The target was an RnfH family protein.

Target sequence: MKFTIAHANGYESRCVEMEMPAPVTLREAFLASPLSALYPWLDPDKHRMGIFGHFCSADSEVHEGDRIEIYLPIERTAQEADDDE

Starting minibinder sequence: SNLNLESAGTRRVVEIVLKHFLELVEEENKKNGTDLKYDEKDKKKIKRLIRLILKKKVKSKKAKKLLDELKISDDLYSYLIVSAMMTAEEIAQ

In silico complex, binder last:
Amino acid sequence: MKFTIAHANGYESRCVEMEMPAPVTLREAFLASPLSALYPWLDPDKHRMGIFGHFCSADSEVHEGDRIEIYLPIERTAQEADDDE
Amino acid sequence: SNLNLESAGTRRVVEIVLKHFLELVEEENKKNGTDLKYDEKDKKKIKRLIRLILKKKVKSKKAKKLLDELKISDDLYSYLIVSAMMTAEEIAQ
Repeated sequence: MKFTIAHANGYESRCVEMEMPAPVTLREAFLASPLSALYPWLDPDKHRMGIFGHFCSADSEVHEGDRIEIYLPIERTAQEADDDE
Repeated sequence: SNLNLESAGTRRVVEIVLKHFLELVEEENKKNGTDLKYDEKDKKKIKRLIRLILKKKVKSKKAKKLLDELKISDDLYSYLIVSAMMTAEEIAQ
């Protein structure tokens, strides 16, 4: 089964092609992907996940050709907001 | 003007992302029992926010002000960031 997994944080993005034998959950797909090592602070149990831009559970099943996503909320502290411009 | 030609690819990205964002907001409203709605003035603000994301100004004071005015949650903002950046990459290819 072939699919892609993507992450973007507002500064950089990664989209990685994956191949895994079905069945695969979004959680399993993320943990097996290079994204889990690149971004060790991402946690599929704390952070929203999705398929083609629709929020869904990390326990949802991945299907052939899906693009799955993991989302990280942007930290909006006053200090970083004032780095400005 | 030259701005229209120069921004044609950007305009296409912004319109696609806006459409998908509004669809997600409707889905989240139904799921959570909320009623977040955007009029045409709000949609212009959402487009401005998407353009800031494309310029990598995601933590700017302007972005924060727009998020507060539009009542966009952290989860919806993280979606908007992913959607904008992925759509821009797809169109650039």

All structures and binding outcomes described here were predicted by computation, and none was measured in an experiment.

## Step 1: Y79→A

The first replacement, Y79→A, was in binder helix 4, where the tyrosine lay against target G53, F55 and Y71. Carrying Y79→A, the binder was predicted to bind better than the starting design, and it became the current lead. The alanine gave up G53 but still met F55 and Y71. Probably the tyrosine ring had crowded these two target aromatics, and a methyl group let the helix settle against them more comfortably.

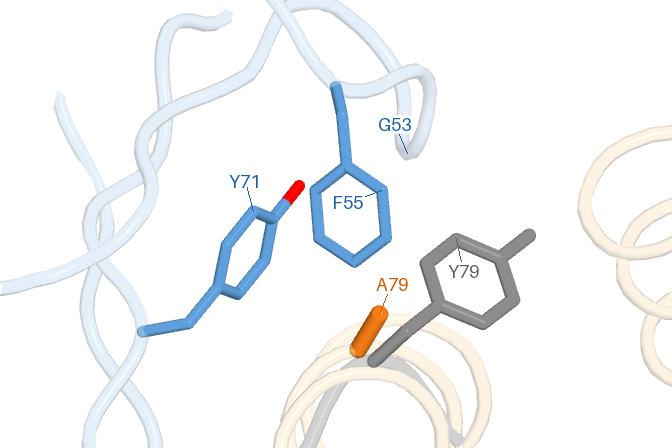
Binder Y79→A beside target G53, F55 and Y71, with the old side chain in gray, the new one in orange and target residues in blue. Each close-up shows one of several predicted models, with close polar atoms joined by dashes; the text follows the consensus of the predictions, so the two can differ.

## Step 2: E90→R

Farther along helix 4, E90→R reversed the charge of a glutamate that formed a salt bridge with target R67. In the model, this replacement kept affinity about the same, so the current lead stood. The arginine found no lasting partner, while binder K64 came against target R76 and binder M85 left target Y11. The salt bridge apparently contributed little overall.

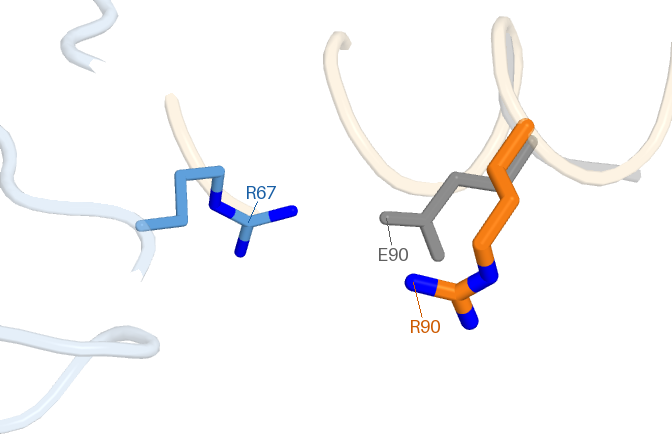
Binder E90→R, shown with target R67.

## Step 3: K64→L

In helix 3, K64→L replaced a lysine that only grazed target R76. With K64→L, predicted binding improved, and the replacement joined Y79→A in the current lead. The leucine rested against R76, although binder I81 lost its contact with target I74. An arginine has a hydrocarbon stem as well as a charged tip, and leucine could plausibly cover that stem without the repulsion a lysine would bring.

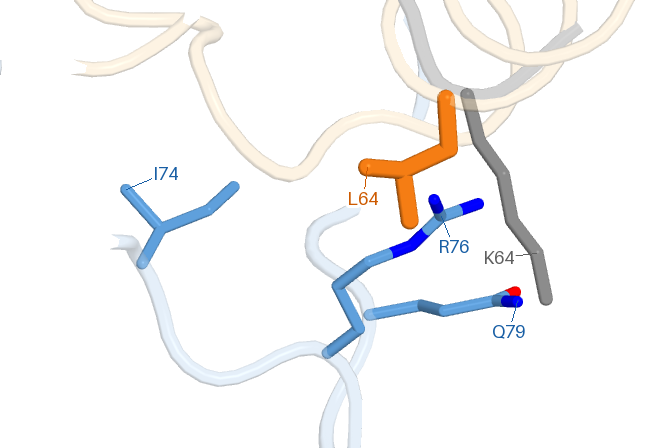
Binder K64→L among target I74, R76 and Q79.

## Step 4: I53→W

I53→W put a tryptophan in helix 2, where the isoleucine just brushed target G10. Introducing it decreased the computed affinity sharply, and it was dropped. The tryptophan still hardly reached G10. Elsewhere, binder K59 traded its hydrogen bond to the backbone of target E75 for a salt bridge with that residue and met target Q79, while binder L64 reached target A78. These shifts did not explain so large a loss, though the bulky ring may have disturbed the binder's own helix packing.

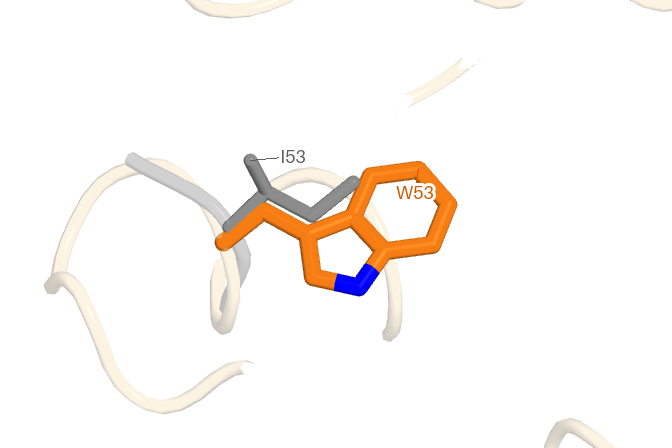
Binder I53→W, with no target residue near enough to be drawn.

## Step 5: K59→E

K59→E reversed a charge in a binder loop. The lysine lay against target I74, E75 and E80 and donated a hydrogen bond to the E75 backbone. Carrying K59→E, the binder was expected to bind much like the current lead, which was retained. The glutamate kept I74, leaned on target Y11 and hydrogen-bonded to it, and binder I81 regained I74. The new contacts may simply have offset the lost ones.

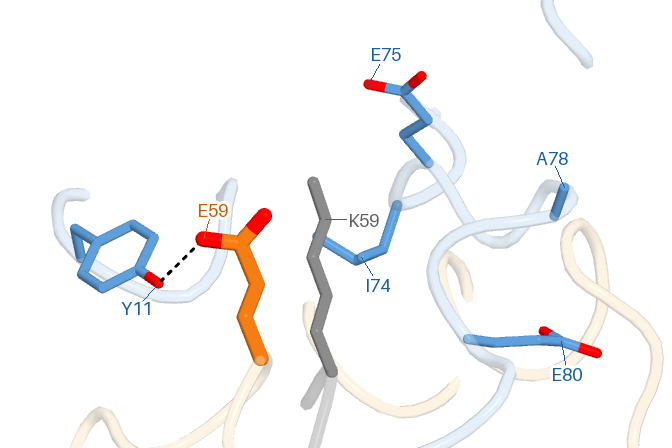
Binder K59→E with target Y11, I74, E75, A78 and E80.

## Step 6: K61→R

K61→R kept the positive charge at a helix 3 position that made only glancing contact with target E80. The replacement left modelled affinity essentially where it was and was not carried forward. The arginine formed a salt bridge with target D82, along with a hydrogen bond involving backbone. D82 lies in the target's acidic tail, which may be too mobile and solvated for such pairing to pay.

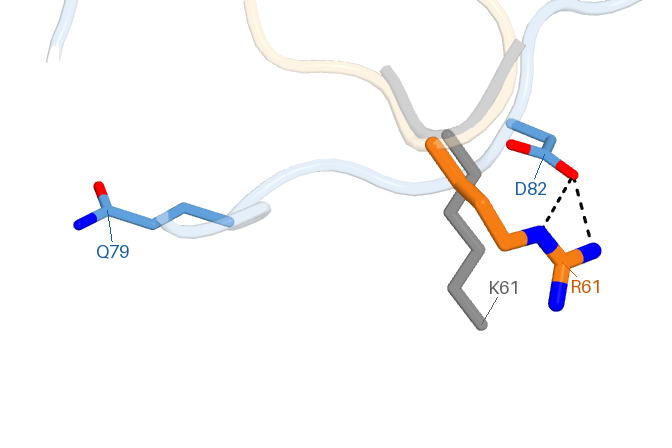
Binder K61→R near target Q79 and D82.

## Step 7: S78→A

Back in helix 4, S78→A removed the hydroxyl from a serine sitting loosely against target Y71, L72 and P73. With S78→A, computed binding improved, and this variant became the current lead. The alanine made firmer contact with Y71 and L72. Burying a hydroxyl without a hydrogen-bond partner is costly, so a methyl group was probably a better match for this nonpolar patch.

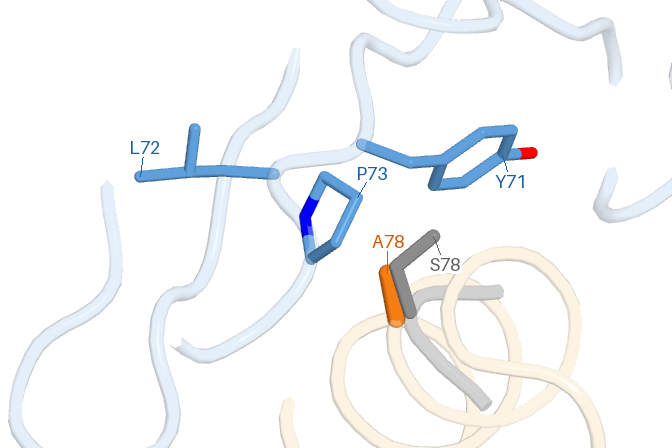
Binder S78→A facing target Y71, L72 and P73.

## Step 8: V82→I

One helical turn along, V82→I added a carbon to a valine nestled against target A8, E69 and Y71. Introducing it decreased the binder's predicted affinity, so the valine stayed. The isoleucine touched the same residues, but binder A78 lost target L72. The likeliest reading was that valine already filled the space and the extra bulk nudged the helix away.

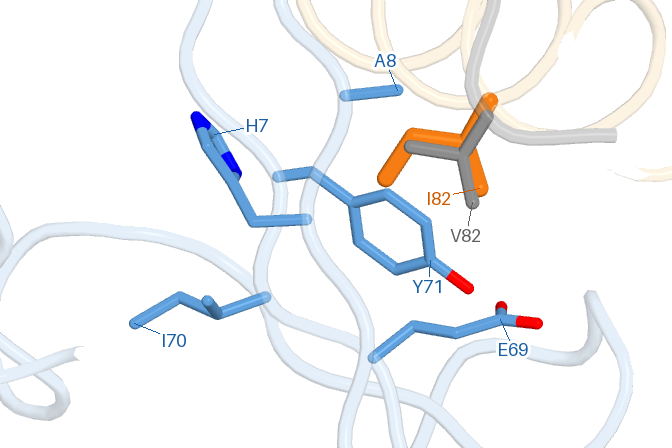
Binder V82→I surrounded by target H7, A8, E69, I70 and Y71.

## Step 9: E89→I

E89→I placed a hydrophobic side chain near the end of helix 4, where the glutamate hydrogen-bonded to target S13. Carrying E89→I, the binder was modelled as binding about as well as the current lead, which stayed in place. The isoleucine only skimmed S13. The lost bond was probably worth little, as is common where water can satisfy either partner.

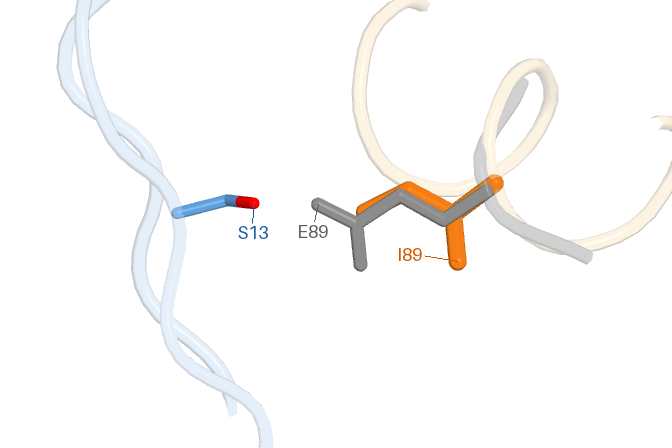
Binder E89→I next to target S13.

## Step 10: D68→E

In helix 3, D68→E lengthened an aspartate that formed a salt bridge with target R76. The effect on predicted affinity was negligible, and the replacement was set aside. The glutamate held no consistent target contact. Elsewhere, binder K55 lay against target D83 and paired with its charge, and binder V58 gained a backbone hydrogen bond with target E80. Either these gains compensated, or the original bridge mattered little.

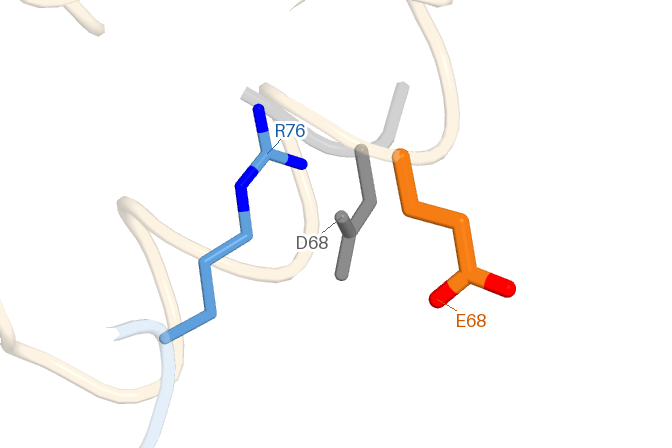
Binder D68→E, shown with target R76.

## Step 11: D68→W

D68→W exchanged the same aspartate, the partner of target R76, for a large aromatic residue. With D68→W, modelled binding held steady, and the current lead was unchanged. The tryptophan did not settle on the target, and this time no contacts appeared elsewhere. Taken together, the two replacements suggested that the salt bridge was dispensable and that the position had room to spare.

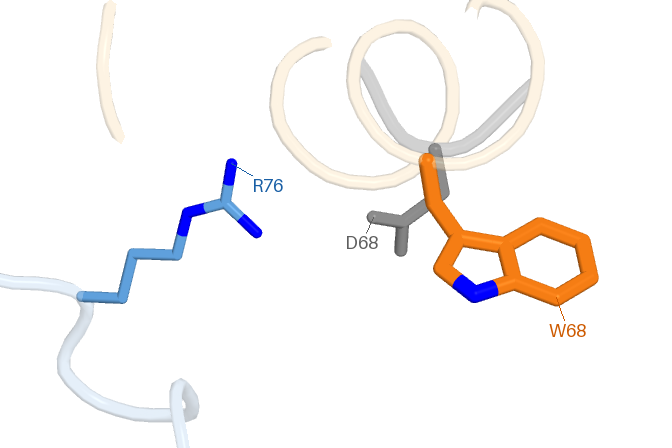
Binder D68→W beside target R76.

## Step 12: E23→Q

E23→Q neutralized a helix 1 glutamate that had no persistent contact with the target. Introducing it left the computed affinity about the same, and the glutamate was kept. The glutamine did not engage the target either, so the charge at this position probably had little bearing on the interface.

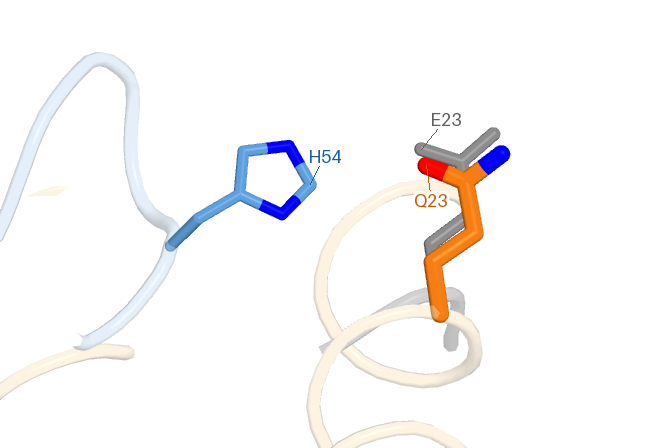
Binder E23→Q, shown with target H54.

## Step 13: K56→A

K56→A shortened a binder loop lysine that lay along target Y11 and hydrogen-bonded to its backbone. Carrying K56→A, the binder was predicted to bind like the current lead, and the replacement was not adopted. The alanine made only faint contact with target G10 and Y11, while binder K61 came to rest on target E80. The cost of holding a flexible lysine still may have cancelled much of what its contacts supplied.

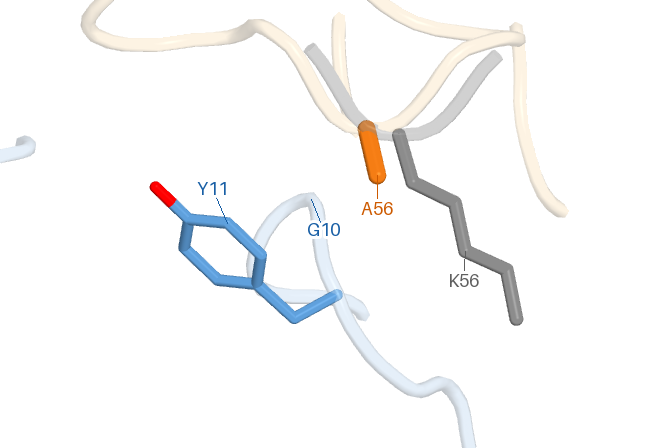
Binder K56→A near target G10 and Y11.

## Step 14: A78→L

A78→L enlarged the helix 4 alanine that sat against target Y71 and L72. This replacement lowered predicted affinity greatly, and the alanine stayed. The leucine contacted target F55, Y71 and P73, and the contacts of helix 1 changed as well. Binder L24 moved from target F55 to G53 and H54, and binder H20 hydrogen-bonded to the backbone of target F52. Binder E28 lost both its salt bridge with target R48 and its contact with F55. The leucine seemed to fit only by displacing the binder.

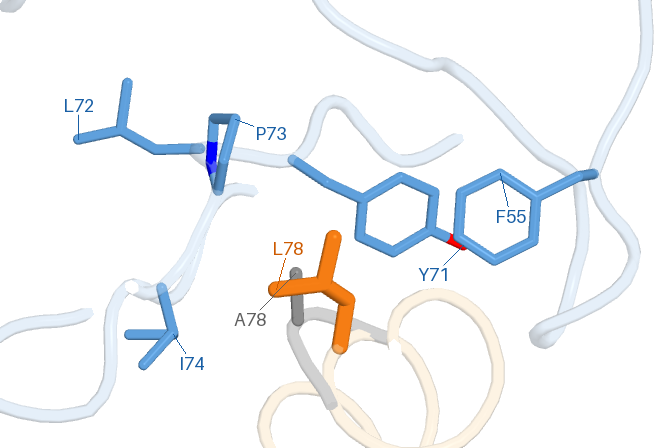
Binder A78→L among target F55, Y71, L72, P73 and I74.

## Step 15: A78→Y

A78→Y put an aromatic ring in place of that same alanine beside target Y71 and L72. With A78→Y, computed binding weakened severely, and the current lead stood. The tyrosine kept Y71 and reached target P73 and I74, but lost L72. Since an aliphatic and an aromatic side chain had both fared so poorly, size was the likely problem.

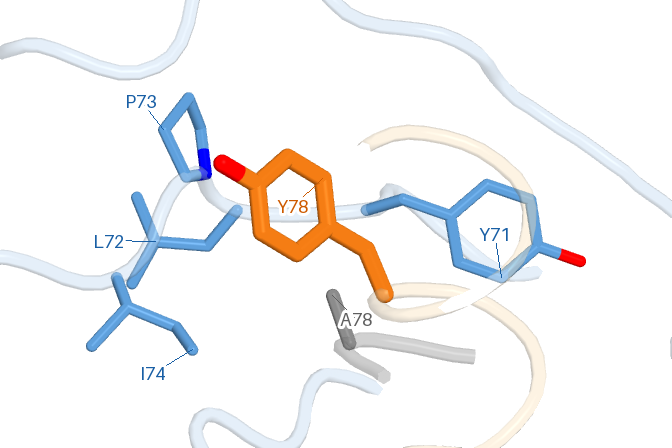
Binder A78→Y against target Y71, L72, P73 and I74.

## Step 16: I81→W

I81→W replaced a helix 4 isoleucine that rested on target N9. Introducing it decreased the modelled affinity by a wide margin, and it was discarded. The tryptophan touched target A8, N9, G10 and I74 and hydrogen-bonded to the A8 backbone, but binder M85 lost target G10 and E12. The ring probably made its contacts by wedging the neighboring methionine away from the target loop.

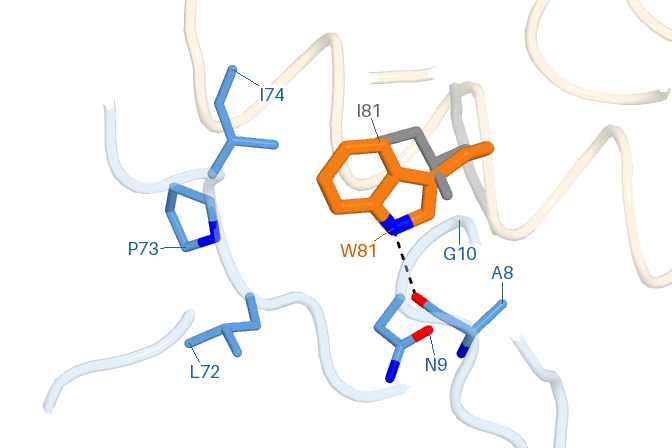
Binder I81→W with target A8, N9, G10, L72, P73 and I74.

## The best design

The best design was the lead from step 7, which combined K64→L, S78→A and Y79→A. It was predicted to bind far better than the starting design, and its interface was modelled with confidence.

Final sequence: SNLNLESAGTRRVVEIVLKHFLELVEEENKKNGTDLKYDEKDKKKIKRLIRLILKKKVKSKKALKLLDELKISDDLYAALIVSAMMTAEEIAQ

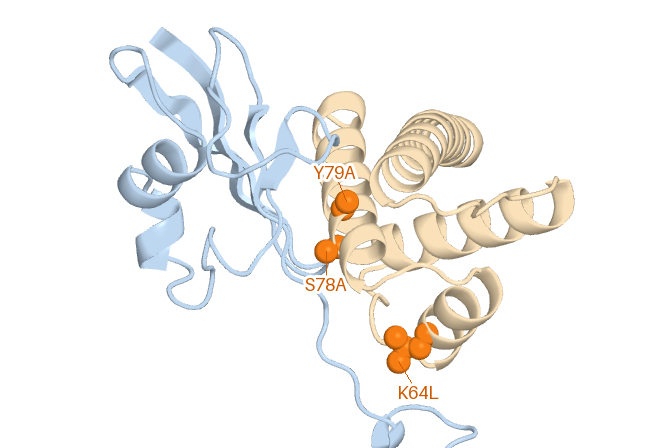
The whole final complex, with the target in pale blue, the binder in pale orange and the side chains that differ from the start as orange spheres.

## What this target wants from a binder

The predictions favored a close fit of binder helix 4 against target F55, Y71 and L72 and the stretch from A8 to E12. That meant alanine at binder positions 78 and 79, valine rather than isoleucine at 82, and isoleucine rather than tryptophan at 81, leaving binder M85 on the target loop. In helix 3, they favored leucine over lysine at 64, against target R76. Binder L24, E27, E28 and D75 covered the target's R48, H54 and F55 patch, and binder Y77 met target I74, but these positions, like M85, were never varied.

The polar contacts of binder positions 56, 59, 61, 68, 89 and 90 could each be altered with little predicted effect. What the predictions argued against was added bulk at binder positions 78, 81 and 82, and tryptophan at 53. Along helix 4, a compact nonpolar side chain that fitted was favored over a larger one that touched more of the target.